The target is the DUF2007 domain-containing protein from Flavonifractor.

Target sequence: MSSIPFFARRRLCSTFNAQEVGQLRAALLGAGVEFVIQQDRQNGSFFGIGLQLVPPSVEYIIYVHEDDFELAQAALRGTLN

Starting minibinder: SYMMVKRISEAILRQAFAQGGSPGILEGAQDPILRLIRLVPPSQRARLKRDLNEAYERELRAFEARQ

Modelled complex:
């Protein structure tokens, strides 16, 4: 995984928009904040066993070290406004 | 005791991965384990947290190998 230990991670934000992930990544890199992005696939199949009729959505969840949370939030304020 | 809290916490981690290991399931395991860590004396908590971070990484690697 990354250098952020599991028990020190804090969820900063999430998005279903891949373009927004790029903007968030750039903002955090610019602020010097270390982060981890994980994907949580949302199954689009209504029946769970058949051909998928609706594309699955992917939730991108951004974590930072708990000590960096406020700095990370400040970095994002300029990006998502 | 230290060992009992450690074993229970490791079992919680294994169960989270057995349930699919999604970010949401794993996040749900964090808080219960952090609370269990507080049952040991303060002088032992940093060591226990380190041991459990290592346990998390071992379980993650094992989970990924089974995928």

All structures and effects on binding described here are computational predictions, not measurements.

## Trial 1: Ile33 and Leu52

With Ile33→Asn and Leu52→Lys, the binder ranks far lower than the starting design. Both original side chains lie against target Phe7, and the variant has no reliably predicted binding mode. An amide and a charged amine probably make poor surroundings for that nonpolar ring.

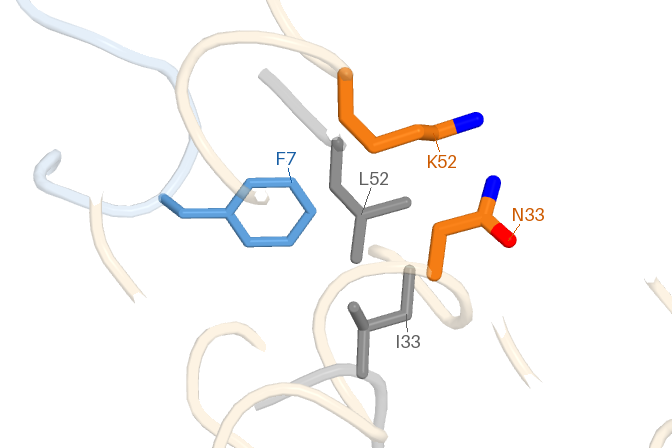
Ile33→Asn and Leu52→Lys are overlaid on the earlier pose near target Phe7, with old side chains in gray, new ones in orange and the target's in blue. Each close-up shows one of several predicted models, with close polar atoms joined by dashes; the text follows the consensus of the predictions, so the two can differ.

## Trial 2: Leu13 and Glu27

The modelled interface deteriorates sharply with Leu13→Phe and Glu27→Phe. In the starting binder, Leu13 touches target Phe7, while Glu27 forms a salt bridge with target Arg11 and a hydrogen bond with target Tyr63. Phenylalanine cannot supply those polar interactions, and it may also crowd position 13.

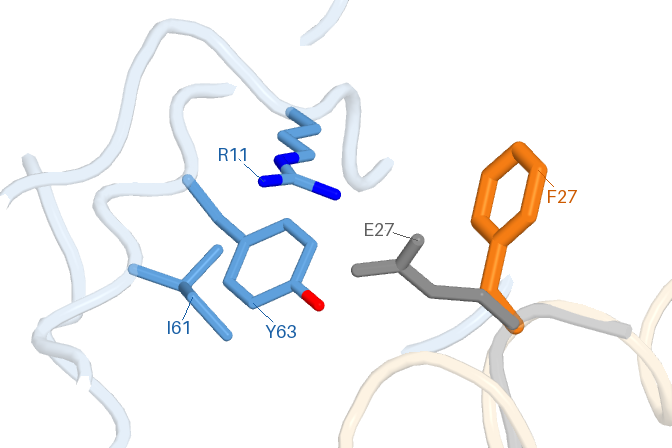
Glu27→Phe is shown with target Arg11, Ile61 and Tyr63.

## Trial 3: Ile33 and Glu57

Ile33→Val with Glu57→Phe is expected to give a much weaker binder. Valine is one carbon smaller and may leave a gap beside target Phe7. Binder Glu57 has no stable target contact, but replacing it with an aromatic residue could also contribute.

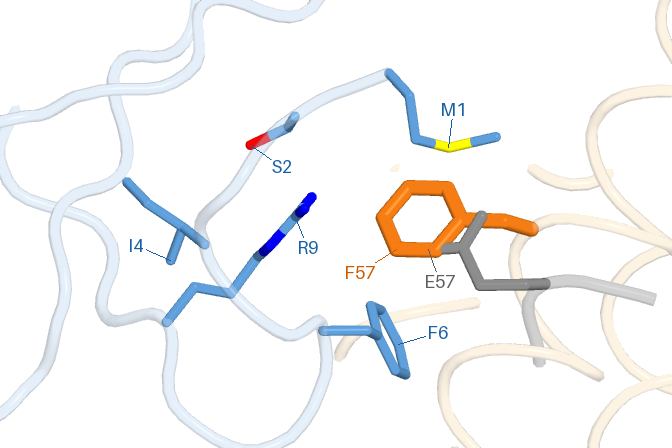
Glu57→Phe appears with target residues including Ile4, Phe6 and Arg9.

## Trial 4: Ser22 and Pro23

The variant carrying Ser22→Arg and Pro23→Arg ranks lower. Binder Ser22, in a loop, only grazes target Asp40, whereas Pro23 in helix 2 rests on the target's strand residues Asp40 and Ile61. A long, flexible arginine may not reproduce proline's compact fit.

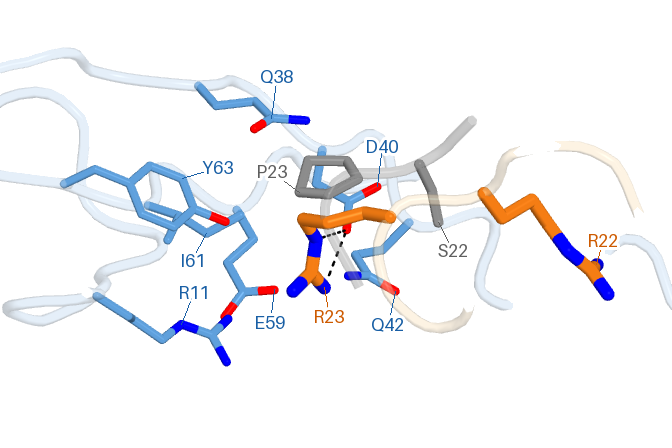
Ser22→Arg and Pro23→Arg are drawn with target residues including Asp40 and Ile61.

## Trial 5: Leu26 and Glu57

Leu26→Pro and Glu57→Ser make the modelled interface much worse. Binder Leu26 meets target Phe6 from within helix 2. Proline lacks both leucine's reach and the backbone NH used in helical hydrogen bonding, so it could disturb the contact and the helix together.

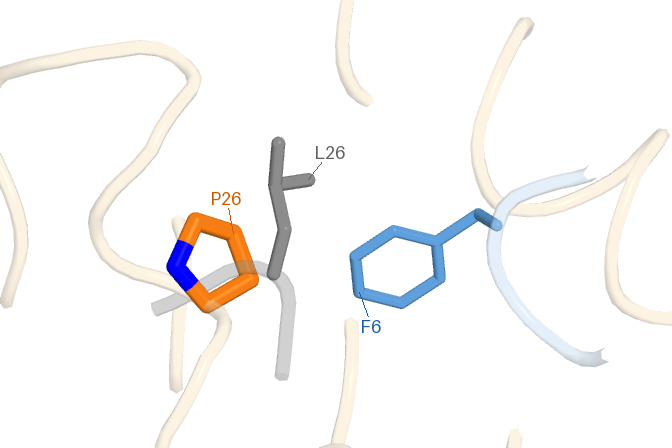
Leu26→Pro is shown beside target Phe6.

## Trial 6: Glu27 and Gly28

With Glu27→Asp and Gly28→Arg, the modelled interface improves. The shorter acid still touches and hydrogen-bonds to target Tyr63, but its salt bridge moves from target Arg11 to Arg9. Elsewhere, binder Gln30 gains contact with target Phe7, and binder Lys49 pairs with target Glu66.

Aspartate may seat helix 2 better against this basic patch. Binder Arg28 makes no lasting target contact, although an indirect contribution remains possible. Both mutations carry forward into the best design so far.

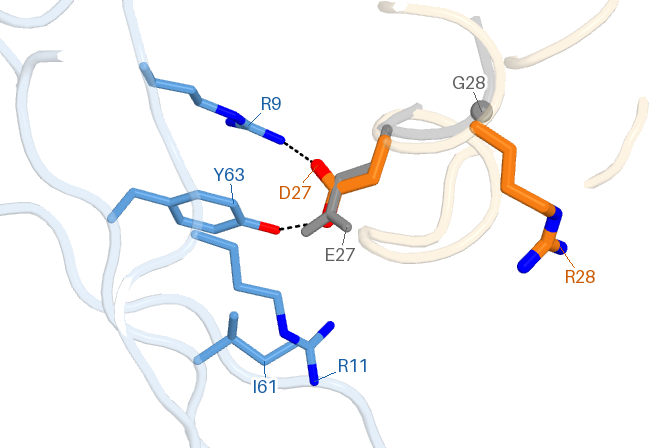
Glu27→Asp and Gly28→Arg appear with target Arg9, Arg11, Ile61 and Tyr63.

## Trial 7: Ser22 and Glu54

Adding Ser22→Arg and Glu54→Ala leaves the ranking essentially unchanged, and neither is kept. Binder Arg22 forms a salt bridge with target Asp40, but its neighbor Pro23 loses contact with target Ile61, so gain and loss may cancel. Binder position 54 has no steady partner on the target before or after.

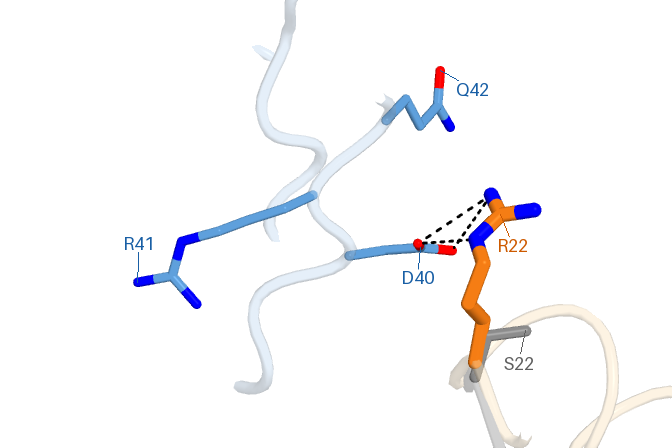
Ser22→Arg is shown with target Asp40, Arg41 and Gln42.

## Trial 8: Leu26 and Leu34

A much weaker binder is predicted from Leu26→Arg and Leu34→Glu. These leucines cover target Phe6 and Phe7, respectively. Burying charged groups against the rings would mean stripping away their water with little compensation, a likely reason for the drop.

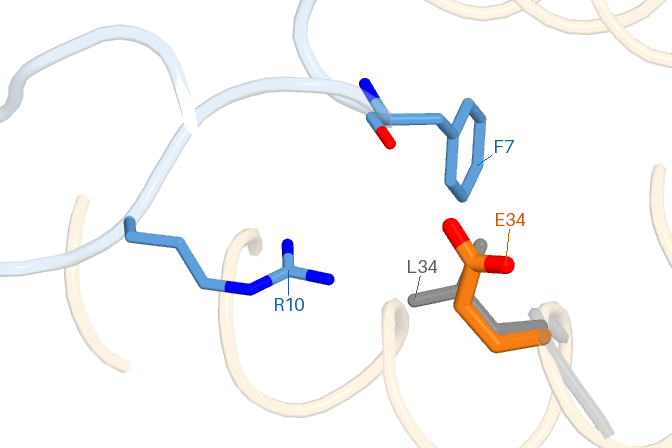
Leu34→Glu is overlaid on the earlier pose with target Phe7 and Arg10.

## Trial 9: Leu13 and Lys49

The combination of Leu13→Val and Lys49→Val ranks far below the best design so far. Both original residues touch target Phe7, and Lys49 also forms the salt bridge to target Glu66. Valine is shorter, uncharged and less favorable in helices, any of which could matter.

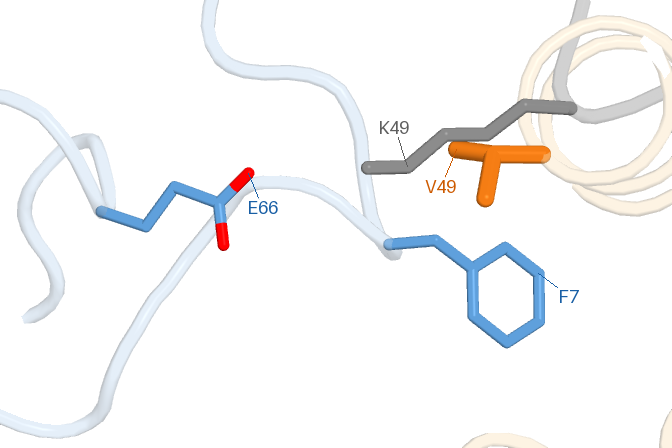
Lys49→Val is drawn with target Phe7 and Glu66.

## Trial 10: Ile33 and Asp51

Under Ile33→Val and Asp51→Glu, the modelled interface deteriorates severely. Binder Asp51 has no persistent target contact, and its replacement is conservative. Together with trial 3, this suggests that target Phe7 needs the full bulk of isoleucine, though neither trial tests the valine alone.

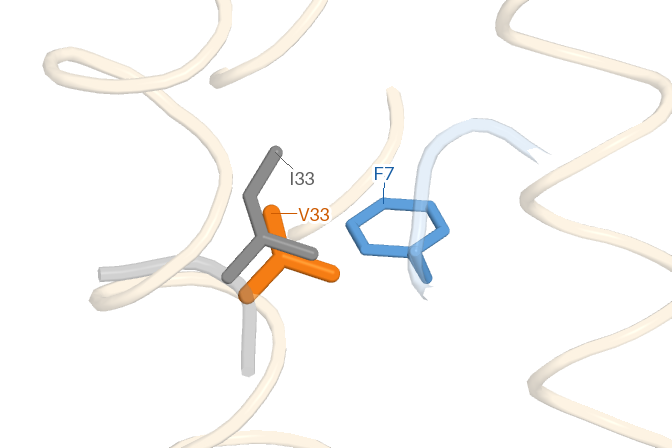
Ile33→Val appears beside target Phe7.

## Trial 11: Asp27 and Leu52

Asp27→Pro and Leu52→Val send the design far lower in rank. Proline removes the carboxylate that engages target Arg9 and Tyr63, and may distort helix 2. In helix 3, valine shortens a side chain that reaches target Phe7, so the polar and nonpolar patches could both suffer.

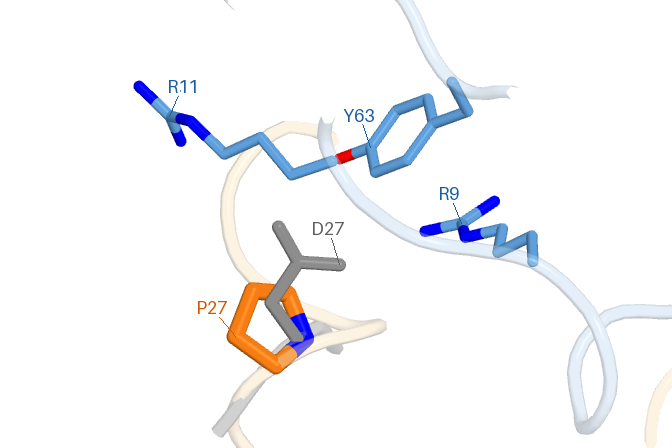
Asp27→Pro is overlaid on the earlier pose with target Arg9, Arg11 and Tyr63.

## Trial 12: Ser22 and Asp51

Predicted binding stays about the same with Ser22→Arg and Asp51→Glu, so neither carries forward. Binder Arg22 pairs with target Asp40 and hydrogen-bonds to the backbone of target Arg41, but binder Pro23 again loses target Ile61. The apparent tolerance of Glu51 here points further toward Val33 as the problem in trial 10.

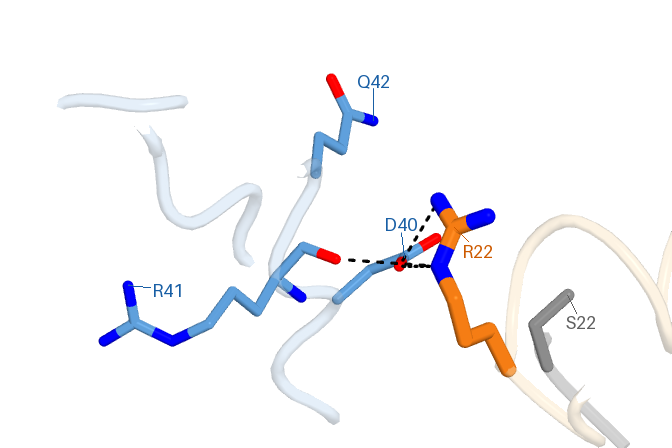
Ser22→Arg is drawn near target Asp40, Arg41 and Gln42.

## Trial 13: Leu13 and Gly24

A design with Leu13→His and Gly24→Ala is expected to bind much more weakly. Histidine puts a polar ring where leucine meets target Phe7, and alanine adds bulk where glycine just brushes target Asp40. Large drops with phenylalanine, valine and histidine suggest that leucine's shape matters at position 13, although each comes with another mutation.

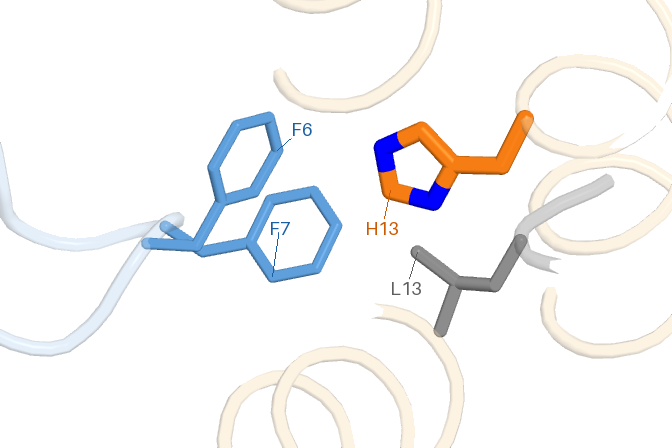
Leu13→His is shown with target Phe6 and Phe7.

## Trial 14: Leu34 and Tyr56

Leu34→Trp paired with Tyr56→Lys ranks far lower. Tryptophan may be too large for leucine's place beside target Phe7, while lysine removes the aromatic surface that helix 3 presents to target Phe6. The predicted complex is too uncertain to distinguish these explanations.

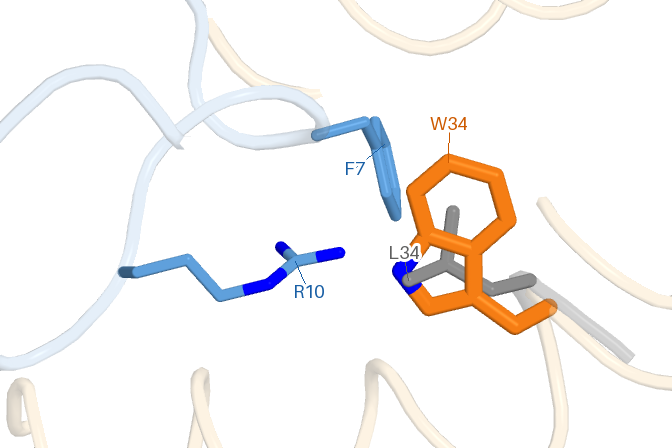
Leu34→Trp is overlaid on the earlier pose with target Phe7 and Arg10.

## Trial 15: Leu34 and Tyr56 revisited

With Leu34→Glu and Tyr56→Phe, the modelled interface deteriorates greatly. Phenylalanine preserves a ring to meet target Phe6, making the charge beside target Phe7, also present in trial 8, the likelier cause. A role for the lost tyrosine hydroxyl cannot be excluded.

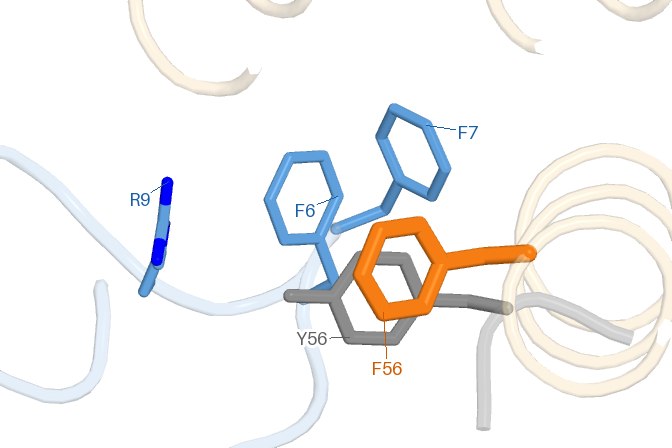
Tyr56→Phe appears with target Phe6, Phe7 and Arg9.

## Trial 16: Ser22 and Pro32

Ser22→Arg together with Pro32→Arg ranks far higher, and both mutations join the best design so far. Binder Arg22 forms a salt bridge with target Asp40 and a hydrogen bond to the backbone of target Arg41. This time, binder Pro23 stays against target Ile61.

Because Arg22 brings no net gain in trials 7 and 12, Pro32→Arg or the combination probably matters. Binder Arg32 has no stable target contact, so contacts do not fully explain the size of the gain. Removing a proline from within helix 2 may let the helix adopt a better-fitting shape.

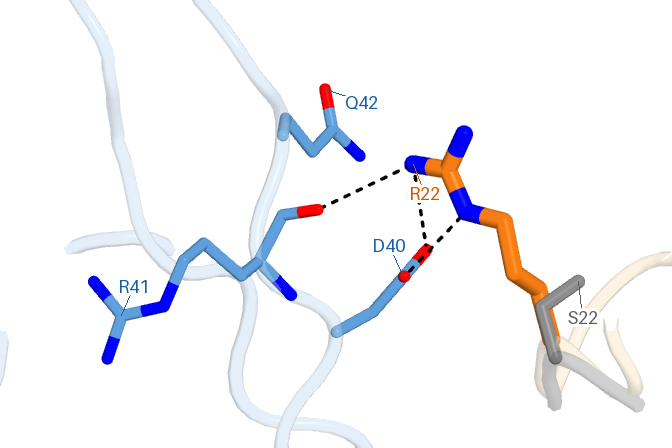
Ser22→Arg appears alongside target Asp40, Arg41 and Gln42.

## Trial 17: Arg22 and Pro23

Arg22→Thr and Pro23→Tyr yield a much weaker predicted binder. Threonine cannot maintain the salt bridge to target Asp40, and tyrosine may be too bulky for proline's place on target Asp40 and Ile61. The latter reading also fits the drop with arginine at position 23 in trial 4.

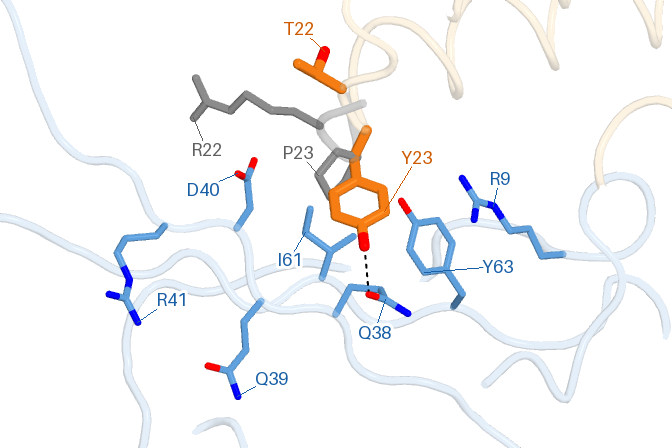
Arg22→Thr and Pro23→Tyr are shown with target residues including Asp40, Arg41 and Ile61.

## The resulting design

The best design overall comes from trial 16. It carries Ser22→Arg, Glu27→Asp, Gly28→Arg and Pro32→Arg, ranks far above the starting design, and has a confidently predicted interface.

Final sequence: SYMMVKRISEAILRQAFAQGGRPGILDRAQDRILRLIRLVPPSQRARLKRDLNEAYERELRAFEARQ

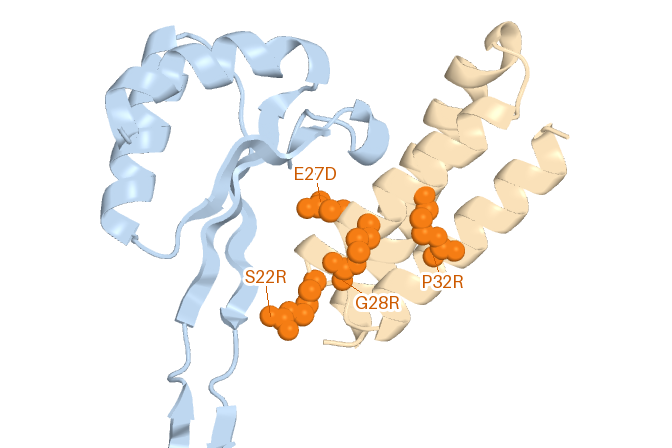
The whole final complex shows the target in pale blue, the binder in pale orange and the mutated side chains as orange spheres.

## What this target wants

The predictions favor a close-fitting, largely nonpolar enclosure for target Phe6 and Phe7. Binder Leu26 and Tyr56 cover Phe6, while binder Leu13, Ile33, Leu34 and Leu52 surround Phe7. The amides of binder Gln30 and Asn53, never mutated here, add hydrogen bonds to the nearby target backbone.

Along the target's strands, the predictions favor complementary charges and a compact fit. In the final model, binder Asp27 engages target Arg9, Arg11 and Tyr63, binder Arg22 holds target Asp40 and the Arg41 backbone, and binder Pro23 rests on target Asp40 and Ile61. Arg22 accompanies a gain only when arginine also replaces binder Pro32, so those mutations are best kept together.

The predictions disfavor polar or charged replacements for the leucines and isoleucine around the two target rings, and even nonpolar ones of a different size. They also argue against large residues at binder position 23, proline at 26 or 27, and loss of the acid at 27. Every trial pairs two mutations, so these preferences for individual positions remain inferences.